# Mutating a nanobody against the DnaA helix-turn-helix

The target was the DnaA protein helix-turn-helix from Alphaproteobacteria.

Target sequence: MSGYDIRKLALTPAQKILSEVADRHGLTVADLRGRSRGTTIVRARQEAMYRLRAELTLSCPTVAGVINRDHTTVSHGAHAHADRHGLPKTWRTREAR

Starting nanobody, numbered sequentially along the chain: QVQLVESGGGLVQAGGSLRLSCAASGFTISGSMSHWYRQAPGKEREWVAAIFSSYGTTHYADSVKGRFTISRDNAKNTVYLQMNSLKPEDTAVYYCNVHKFLRGGGSADYWGQGTQVTVSS

Backbone model:
Amino acid sequence: MSGYDIRKLALTPAQKILSEVADRHGLTVADLRGRSRGTTIVRARQEAMYRLRAELTLSCPTVAGVINRDHTTVSHGAHAHADRHGLPKTWRTREAR
Amino acid sequence: QVQLVESGGGLVQAGGSLRLSCAASGFTISGSMSHWYRQAPGKEREWVAAIFSSYGTTHYADSVKGRFTISRDNAKNTVYLQMNSLKPEDTAVYYCNVHKFLRGGGSADYWGQGTQVTVSS
Repeated sequence: MSGYDIRKLALTPAQKILSEVADRHGLTVADLRGRSRGTTIVRARQEAMYRLRAELTLSCPTVAGVINRDHTTVSHGAHAHADRHGLPKTWRTREAR
Repeated sequence: QVQLVESGGGLVQAGGSLRLSCAASGFTISGSMSHWYRQAPGKEREWVAAIFSSYGTTHYADSVKGRFTISRDNAKNTVYLQMNSLKPEDTAVYYCNVHKFLRGGGSADYWGQGTQVTVSS
């Protein structure tokens, strides 16, 4: 599909979650996948990590590829978000890797 | 104005069933994460089940898997917990919780008042 407009491509469930989180934080998906380290952006990434782990039951390595991070950062980020908001950690700890 | 109201609790014999309801008013439960928690006397509150907003994925604590089913009816703005094969260990106050994501990265966390479930042997 040459000349693809990213807006015309069907989004995967993971891409939809990233877009939803970015929009709610006033960011882009590129911001979530990028290198910026501001508190707002870091918290948005961690929210995305939590939702990808919890809503789609994706492994930490799979989420790492989706959000351009290493899998230990994903594990920490999903836990941090859950702790900050009092949310359940619905994944198994031994599977987190 | 904003409320979660649980109902359906009561006294039931072991092996019985109850269906809890949690009706939301003043906000919509679509776009949220809905949960059931429970707290037995002298114990810390524990998570029981969750249903997530985007794909309706459900999760359960190991102690209730296969016996409890969480569900949601967005048109009625209501979350349910179907509890089957009840055991005395399920005796607790059951709380509905809805975590709603807000624009700007904030969130709102709503709790019901709780409904008592008592399972006699």

All structures and binding outcomes here were computed, not measured.

## 1. p.Tyr55His/p.Phe101Tyr/p.Arg103Lys

In the binder, CDR2 Tyr55 rested on target Pro13 and Leu56, CDR3 Phe101 lay against target Arg24, Glu47 and Arg51, and Arg103 grazed target Arg24. Predicted binding was essentially unchanged, so the starting sequence remained the working design. The replacements kept those contacts, and Tyr101 added packing and a hydrogen bond to target His81, without net benefit in this combination.

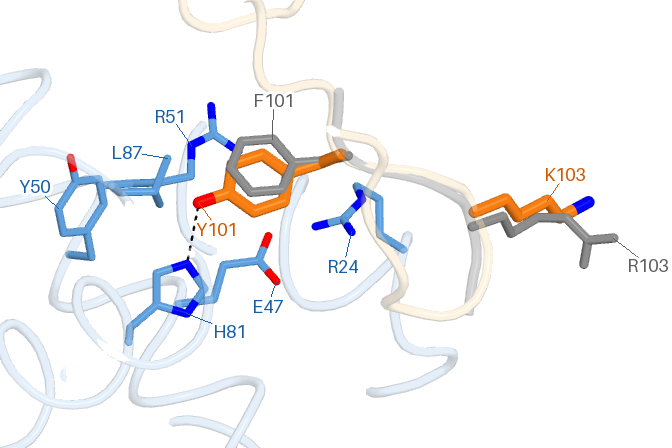
p.Phe101Tyr and p.Arg103Lys, with old side chains gray, new ones orange, and target residues including Arg24, Glu47, Arg51 and His81 blue. Here and below, any dashes link polar atoms that lie close in one sampled model; only those that persist from model to model count as bonds in the text.

## 2. p.Gly105Arg

Binder Gly105, in CDR3, formed a backbone-to-backbone hydrogen bond with target Arg24. The variant was predicted to bind worse and was dropped. It could not be placed reliably on the target. Glycine may permit a loop shape or close approach that arginine cannot.

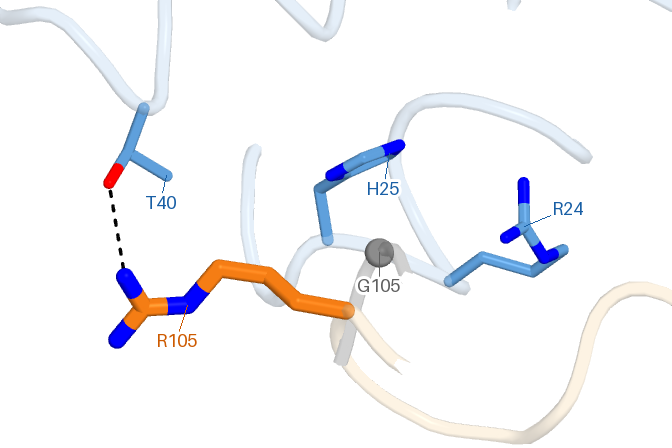
p.Gly105Arg with target Arg24, His25 and Thr40.

## 3. p.Phe52Ile

The ring of binder Phe52, in CDR2, leaned on target Ala54 and Glu55. With isoleucine, the modelled interface deteriorated, and phenylalanine stayed. No convincing complex emerged, perhaps because a shorter, branched side chain covered this helical surface poorly.

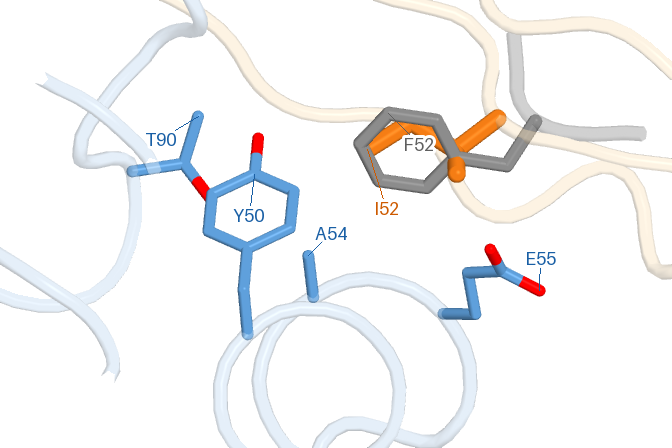
p.Phe52Ile with target Tyr50, Ala54, Glu55 and Thr90.

## 4. p.His99Trp

Binder His99, in CDR3, packed against target Leu87. Tryptophan was predicted to bind more weakly and was not kept. The binding arrangement became uncertain; the indole was possibly too large for the site.

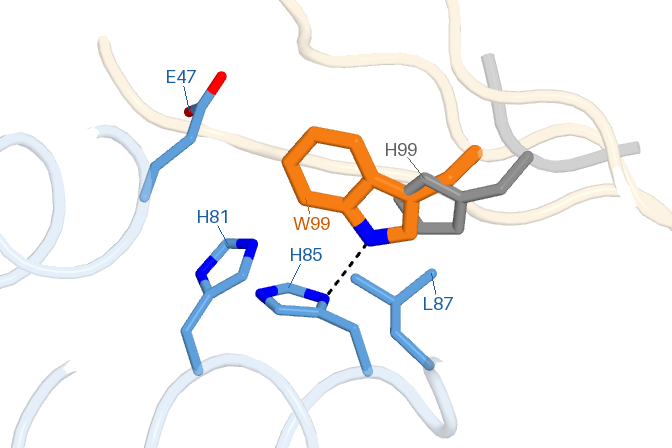
p.His99Trp with target His81, His85 and Leu87.

## 5. p.Ser53Glu/p.Leu102Phe/p.Gly106Leu

Binder Ser53, in CDR2, had no consistent target contact, while the CDR3 backbone at Leu102 and Gly106 hydrogen-bonded to target Arg24. This combination was predicted to bind worse and was discarded. Without a dependable model of the complex, no single mutation could be blamed.

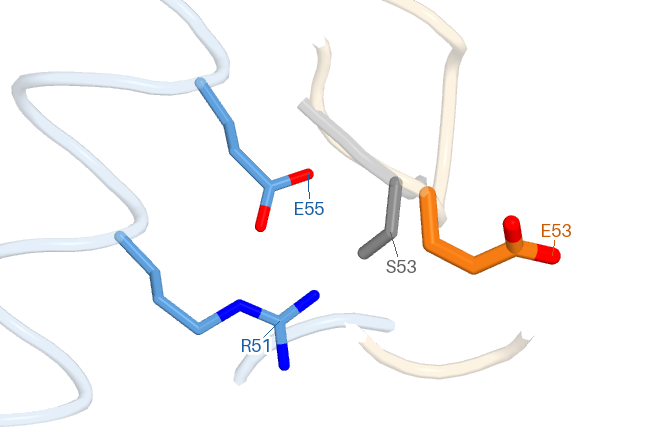
p.Ser53Glu with target Arg51 and Glu55.

## 6. p.Ser54Arg/p.His99Phe/p.Phe101Tyr

Binder Ser54, in CDR2, hydrogen-bonded to target Arg51 and Glu55. Binder His99 touched target Leu87, and binder Phe101 met target Arg24, Glu47 and Arg51. The modelled interface improved greatly, and this variant became the working design.

Binder Arg54 formed a salt bridge with target Glu20, despite the like charge of target Lys16 nearby. Binder Phe99 packed on target His85 as well as Leu87, and binder Tyr101 again hydrogen-bonded to target His81. Charge pairing and broader aromatic packing plausibly both helped, though their contributions could not be separated. Tyr101 had also appeared in variant 1 without an overall gain.

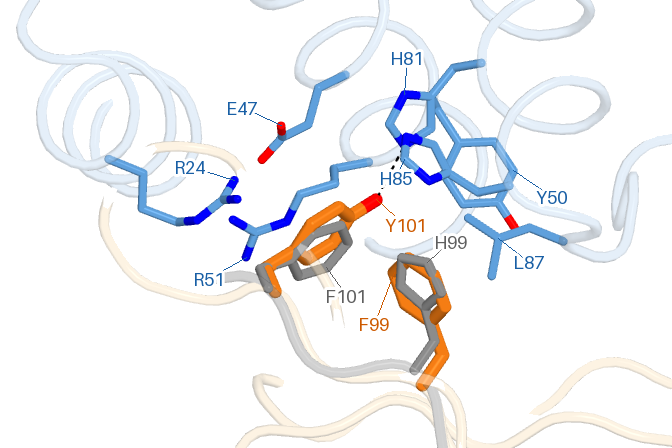
p.Phe101Tyr and p.His99Phe with target Arg24, Glu47, Arg51, His81, His85 and Leu87.

## 7. p.Gly104Ala/p.Gly106Tyr/p.Ser107Arg

In CDR3, binder Gly104 and Gly106 made backbone hydrogen bonds to target Arg24, and binder Ser107 brushed target His85. The variant was predicted to bind about as well, leaving the working design unchanged.

Binder Ala104 kept its backbone bond, Arg107 packed and hydrogen-bonded against target His85, and binder Arg103 gained a salt bridge to target Asp23. However, binder Leu102, Gly105 and Tyr106 lacked the earlier bonds to target Arg24, and framework Trp47 lost target Thr90. Gains and losses apparently cancelled.

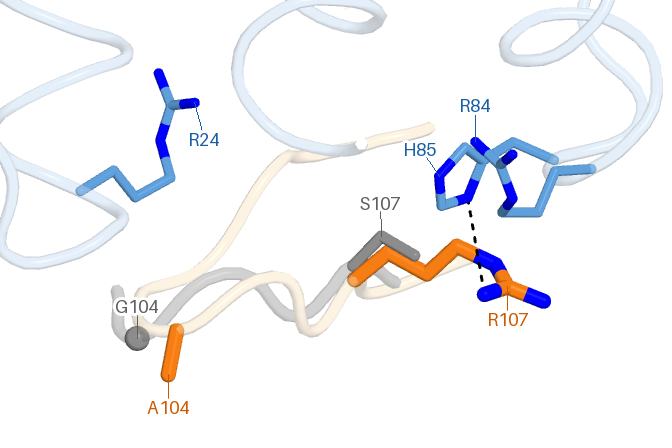
p.Ser107Arg and p.Gly104Ala with target Arg24, Arg84 and His85.

## 8. p.Phe52Tyr

In the working design, binder Phe52 lay against target Tyr50, Ala54, Glu55 and Thr90. Tyrosine was predicted to bind more tightly and was carried forward. It hydrogen-bonded to target Tyr50, while binder Met33, in CDR1, gained packing on target Tyr50 and Glu55. The hydroxyl probably added a polar anchor while preserving the ring's fit.

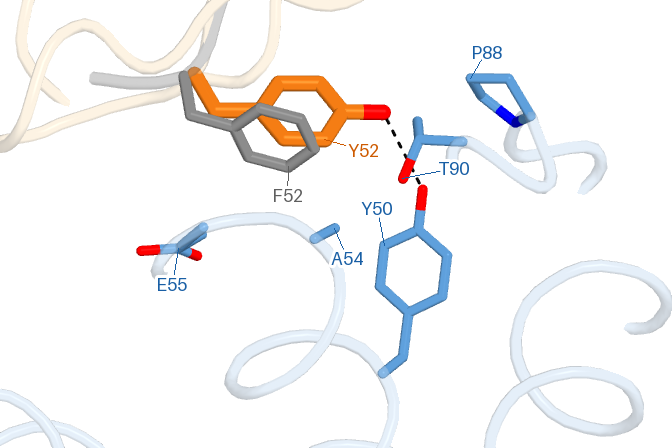
p.Phe52Tyr with target Tyr50, Ala54, Glu55 and Thr90.

## 9. p.Ser53Gly

Binder Ser53 still had no steady partner on the target. With glycine, the modelled interface improved, and the mutation joined the working design. Gly53 only skimmed target Glu55, so contacts did not explain the gain. Extra backbone freedom may have helped CDR2 settle.

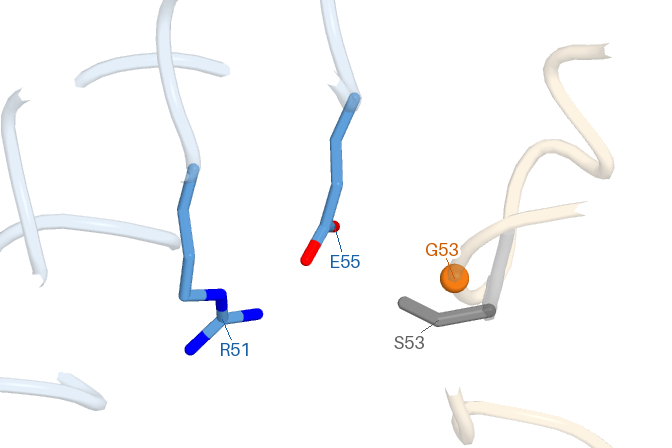
p.Ser53Gly with target Arg51 and Glu55.

## 10. p.Phe99Leu

Binder Phe99 sat against target His85 and Leu87. The leucine variant was predicted to bind worse and was set aside. Leu99 reached both partners, but binder Met33 lost target Glu55 and binder Gly105 lost a hydrogen bond to target Arg24. New links from binder Arg103 to target Asp23 and binder Ser107 to target His85 did not compensate. A flat ring probably supported the surrounding interface better.

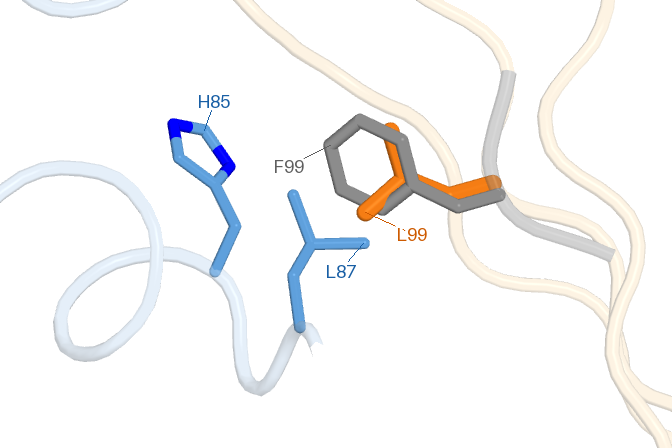
p.Phe99Leu with target His85 and Leu87.

## 11. p.Arg54Glu/p.Tyr55Asn/p.Tyr101Phe

Binder Arg54 paired with target Glu20, binder Tyr55 covered target Pro13 and Leu56, and binder Tyr101 hydrogen-bonded to target His81 amid its other packing. The modelled interface deteriorated sharply, and none of these mutations was retained.

The nanobody adopted another pose, with its Glu54 grazing target Ser59, Asn55 disengaged and Phe101 on target Gly65. Repulsion from target Glu20 and loss of the Tyr55 ring may have undermined the original arrangement, but neither was tested alone.

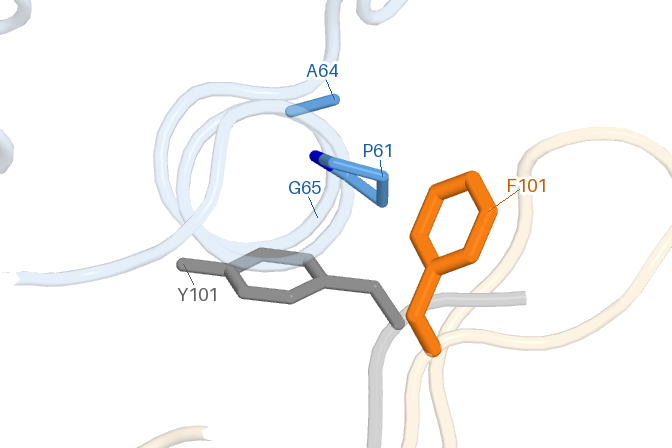
p.Tyr101Phe with target Pro61, Ala64 and Gly65, the old binder superposed on the new pose.

## 12. p.Phe99Ala

This mutation removed the binder ring that contacted target His85 and Leu87. Predicted binding was much weaker, so Phe99 stayed. The pose changed, and Ala99 made no lasting contact. A methyl group was presumably too small to hold this patch.

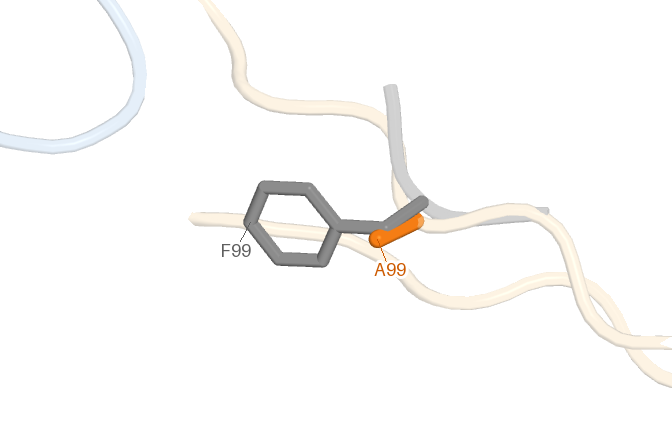
p.Phe99Ala, with the old binder superposed on the new pose and no target residue near enough to draw.

## 13. p.Tyr52His

Binder Tyr52 hydrogen-bonded to target Tyr50 and packed against it, Ala54, Glu55 and Thr90. Histidine was predicted to bind far worse and was rejected. No trustworthy pose was found. Together with the isoleucine result, this suggested a need for a six-membered aromatic ring, which the smaller, more polar imidazole could not meet.

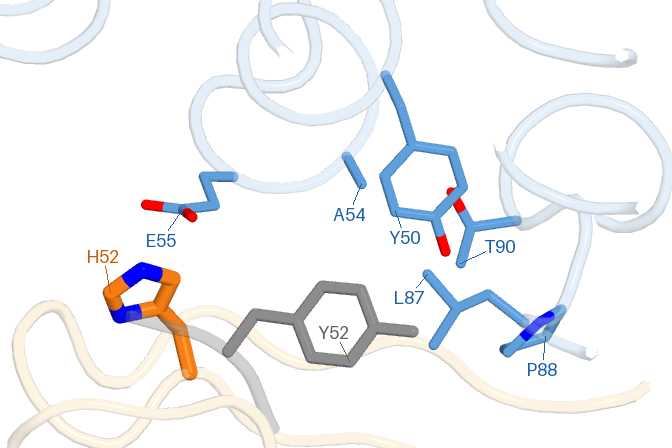
p.Tyr52His superposed on the earlier pose, with target Tyr50, Ala54, Glu55 and Thr90.

## 14. p.Tyr101Leu

Binder Tyr101 nestled among target Arg24, Glu47, Arg51 and His81, hydrogen-bonding to the histidine. The variant was predicted to bind much more weakly, and tyrosine was retained. The complex could not be modelled with confidence. Aromatic faces pack well against arginines, and leucine probably lacked both that surface and the reach to target His81.

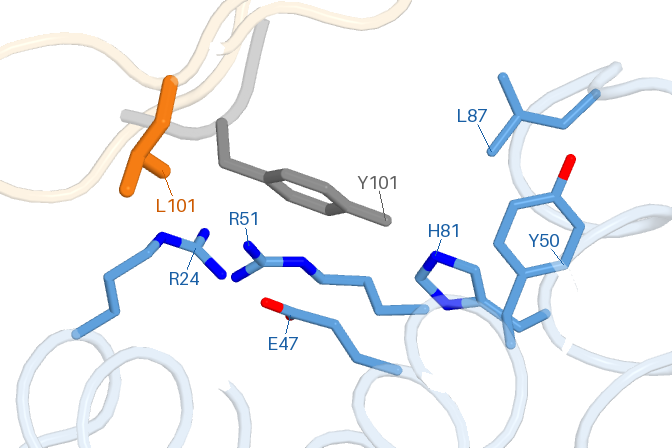
p.Tyr101Leu superposed on the earlier pose, with target Arg24, Glu47, Arg51 and His81.

## 15. p.His35Tyr

Binder His35, in CDR1, rested on target Pro88. The modelled interface deteriorated markedly, and the working design kept histidine. Tyr35 touched target Leu87 as well as Pro88, while binder His59 lost its packing on target Ala54. Those small changes hardly explained so large a drop, though the bigger ring may have crowded the interface.

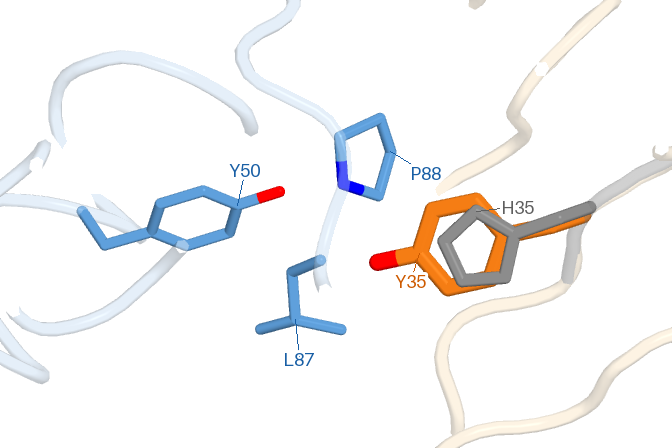
p.His35Tyr with target Tyr50, Leu87 and Pro88.

## 16. p.Arg54Lys/p.Phe99Ile/p.Gly104Tyr

Binder Arg54 bridged to target Glu20, binder Phe99 packed on target His85 and Leu87, and binder Gly104 now only brushed target Arg24. The variant was predicted to bind much worse and was not adopted.

Binder Lys54 lost the salt bridge and lay near the like-charged target Lys16, while binder Ile99 retained only target Leu87. Binder Tyr104 gained packing on target His25 and a backbone bond to Arg24, but binder Gly105 lost its own bond there, and Met33 left target Tyr50 and Glu55. These losses likely outweighed the gains, with no individual cause isolated.

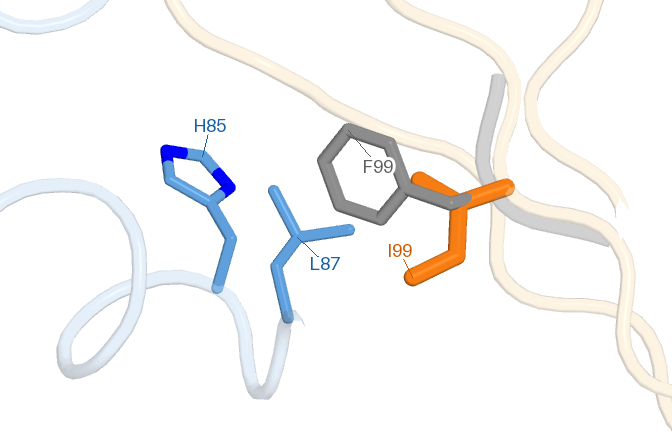
p.Phe99Ile with target His85 and Leu87.

## The resulting design

The best design was variant 9, carrying p.Phe52Tyr/p.Ser53Gly/p.Ser54Arg/p.His99Phe/p.Phe101Tyr relative to the start. It was predicted to bind far better than the starting nanobody, with a confidently modelled interface.

Final sequence: QVQLVESGGGLVQAGGSLRLSCAASGFTISGSMSHWYRQAPGKEREWVAAIYGRYGTTHYADSVKGRFTISRDNAKNTVYLQMNSLKPEDTAVYYCNVFKYLRGGGSADYWGQGTQVTVSS

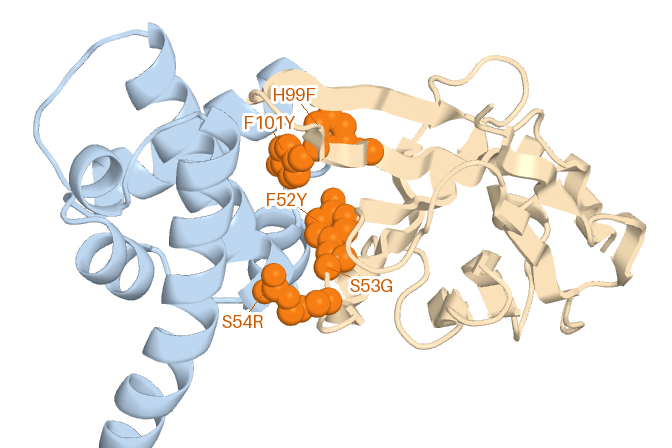
The final complex, with the target pale blue, the binder pale orange and the changed side chains as orange spheres.

## What this target wants from a binder

The predictions favored aromatic side chains matched to their sites: binder Tyr52 against target Tyr50, Ala54 and Glu55; binder Phe99 against target His85 and Leu87; and binder Tyr101 between target Arg24, Glu47, Arg51 and His81. They also favored glycine at binder position 53, and arginine at 54 facing target Glu20, although that arginine was never tested alone.

Around these, binder Met33, His35, Tyr37 and Trp47 met the target's Gly86–Thr90 stretch, binder Tyr55 covered target Pro13 and Leu56, and binder Thr57 and His59 hydrogen-bonded to the backbone of target Glu55 and Ala54. The CDR3 backbone held target Arg24, with glycine preferred over arginine at binder position 105.

The predictions argued against aliphatic replacements at binder positions 52, 99 and 101, histidine at 52, tryptophan at 99 and tyrosine at 35. Additional contacts brought no predicted gain when established ones were lost alongside them.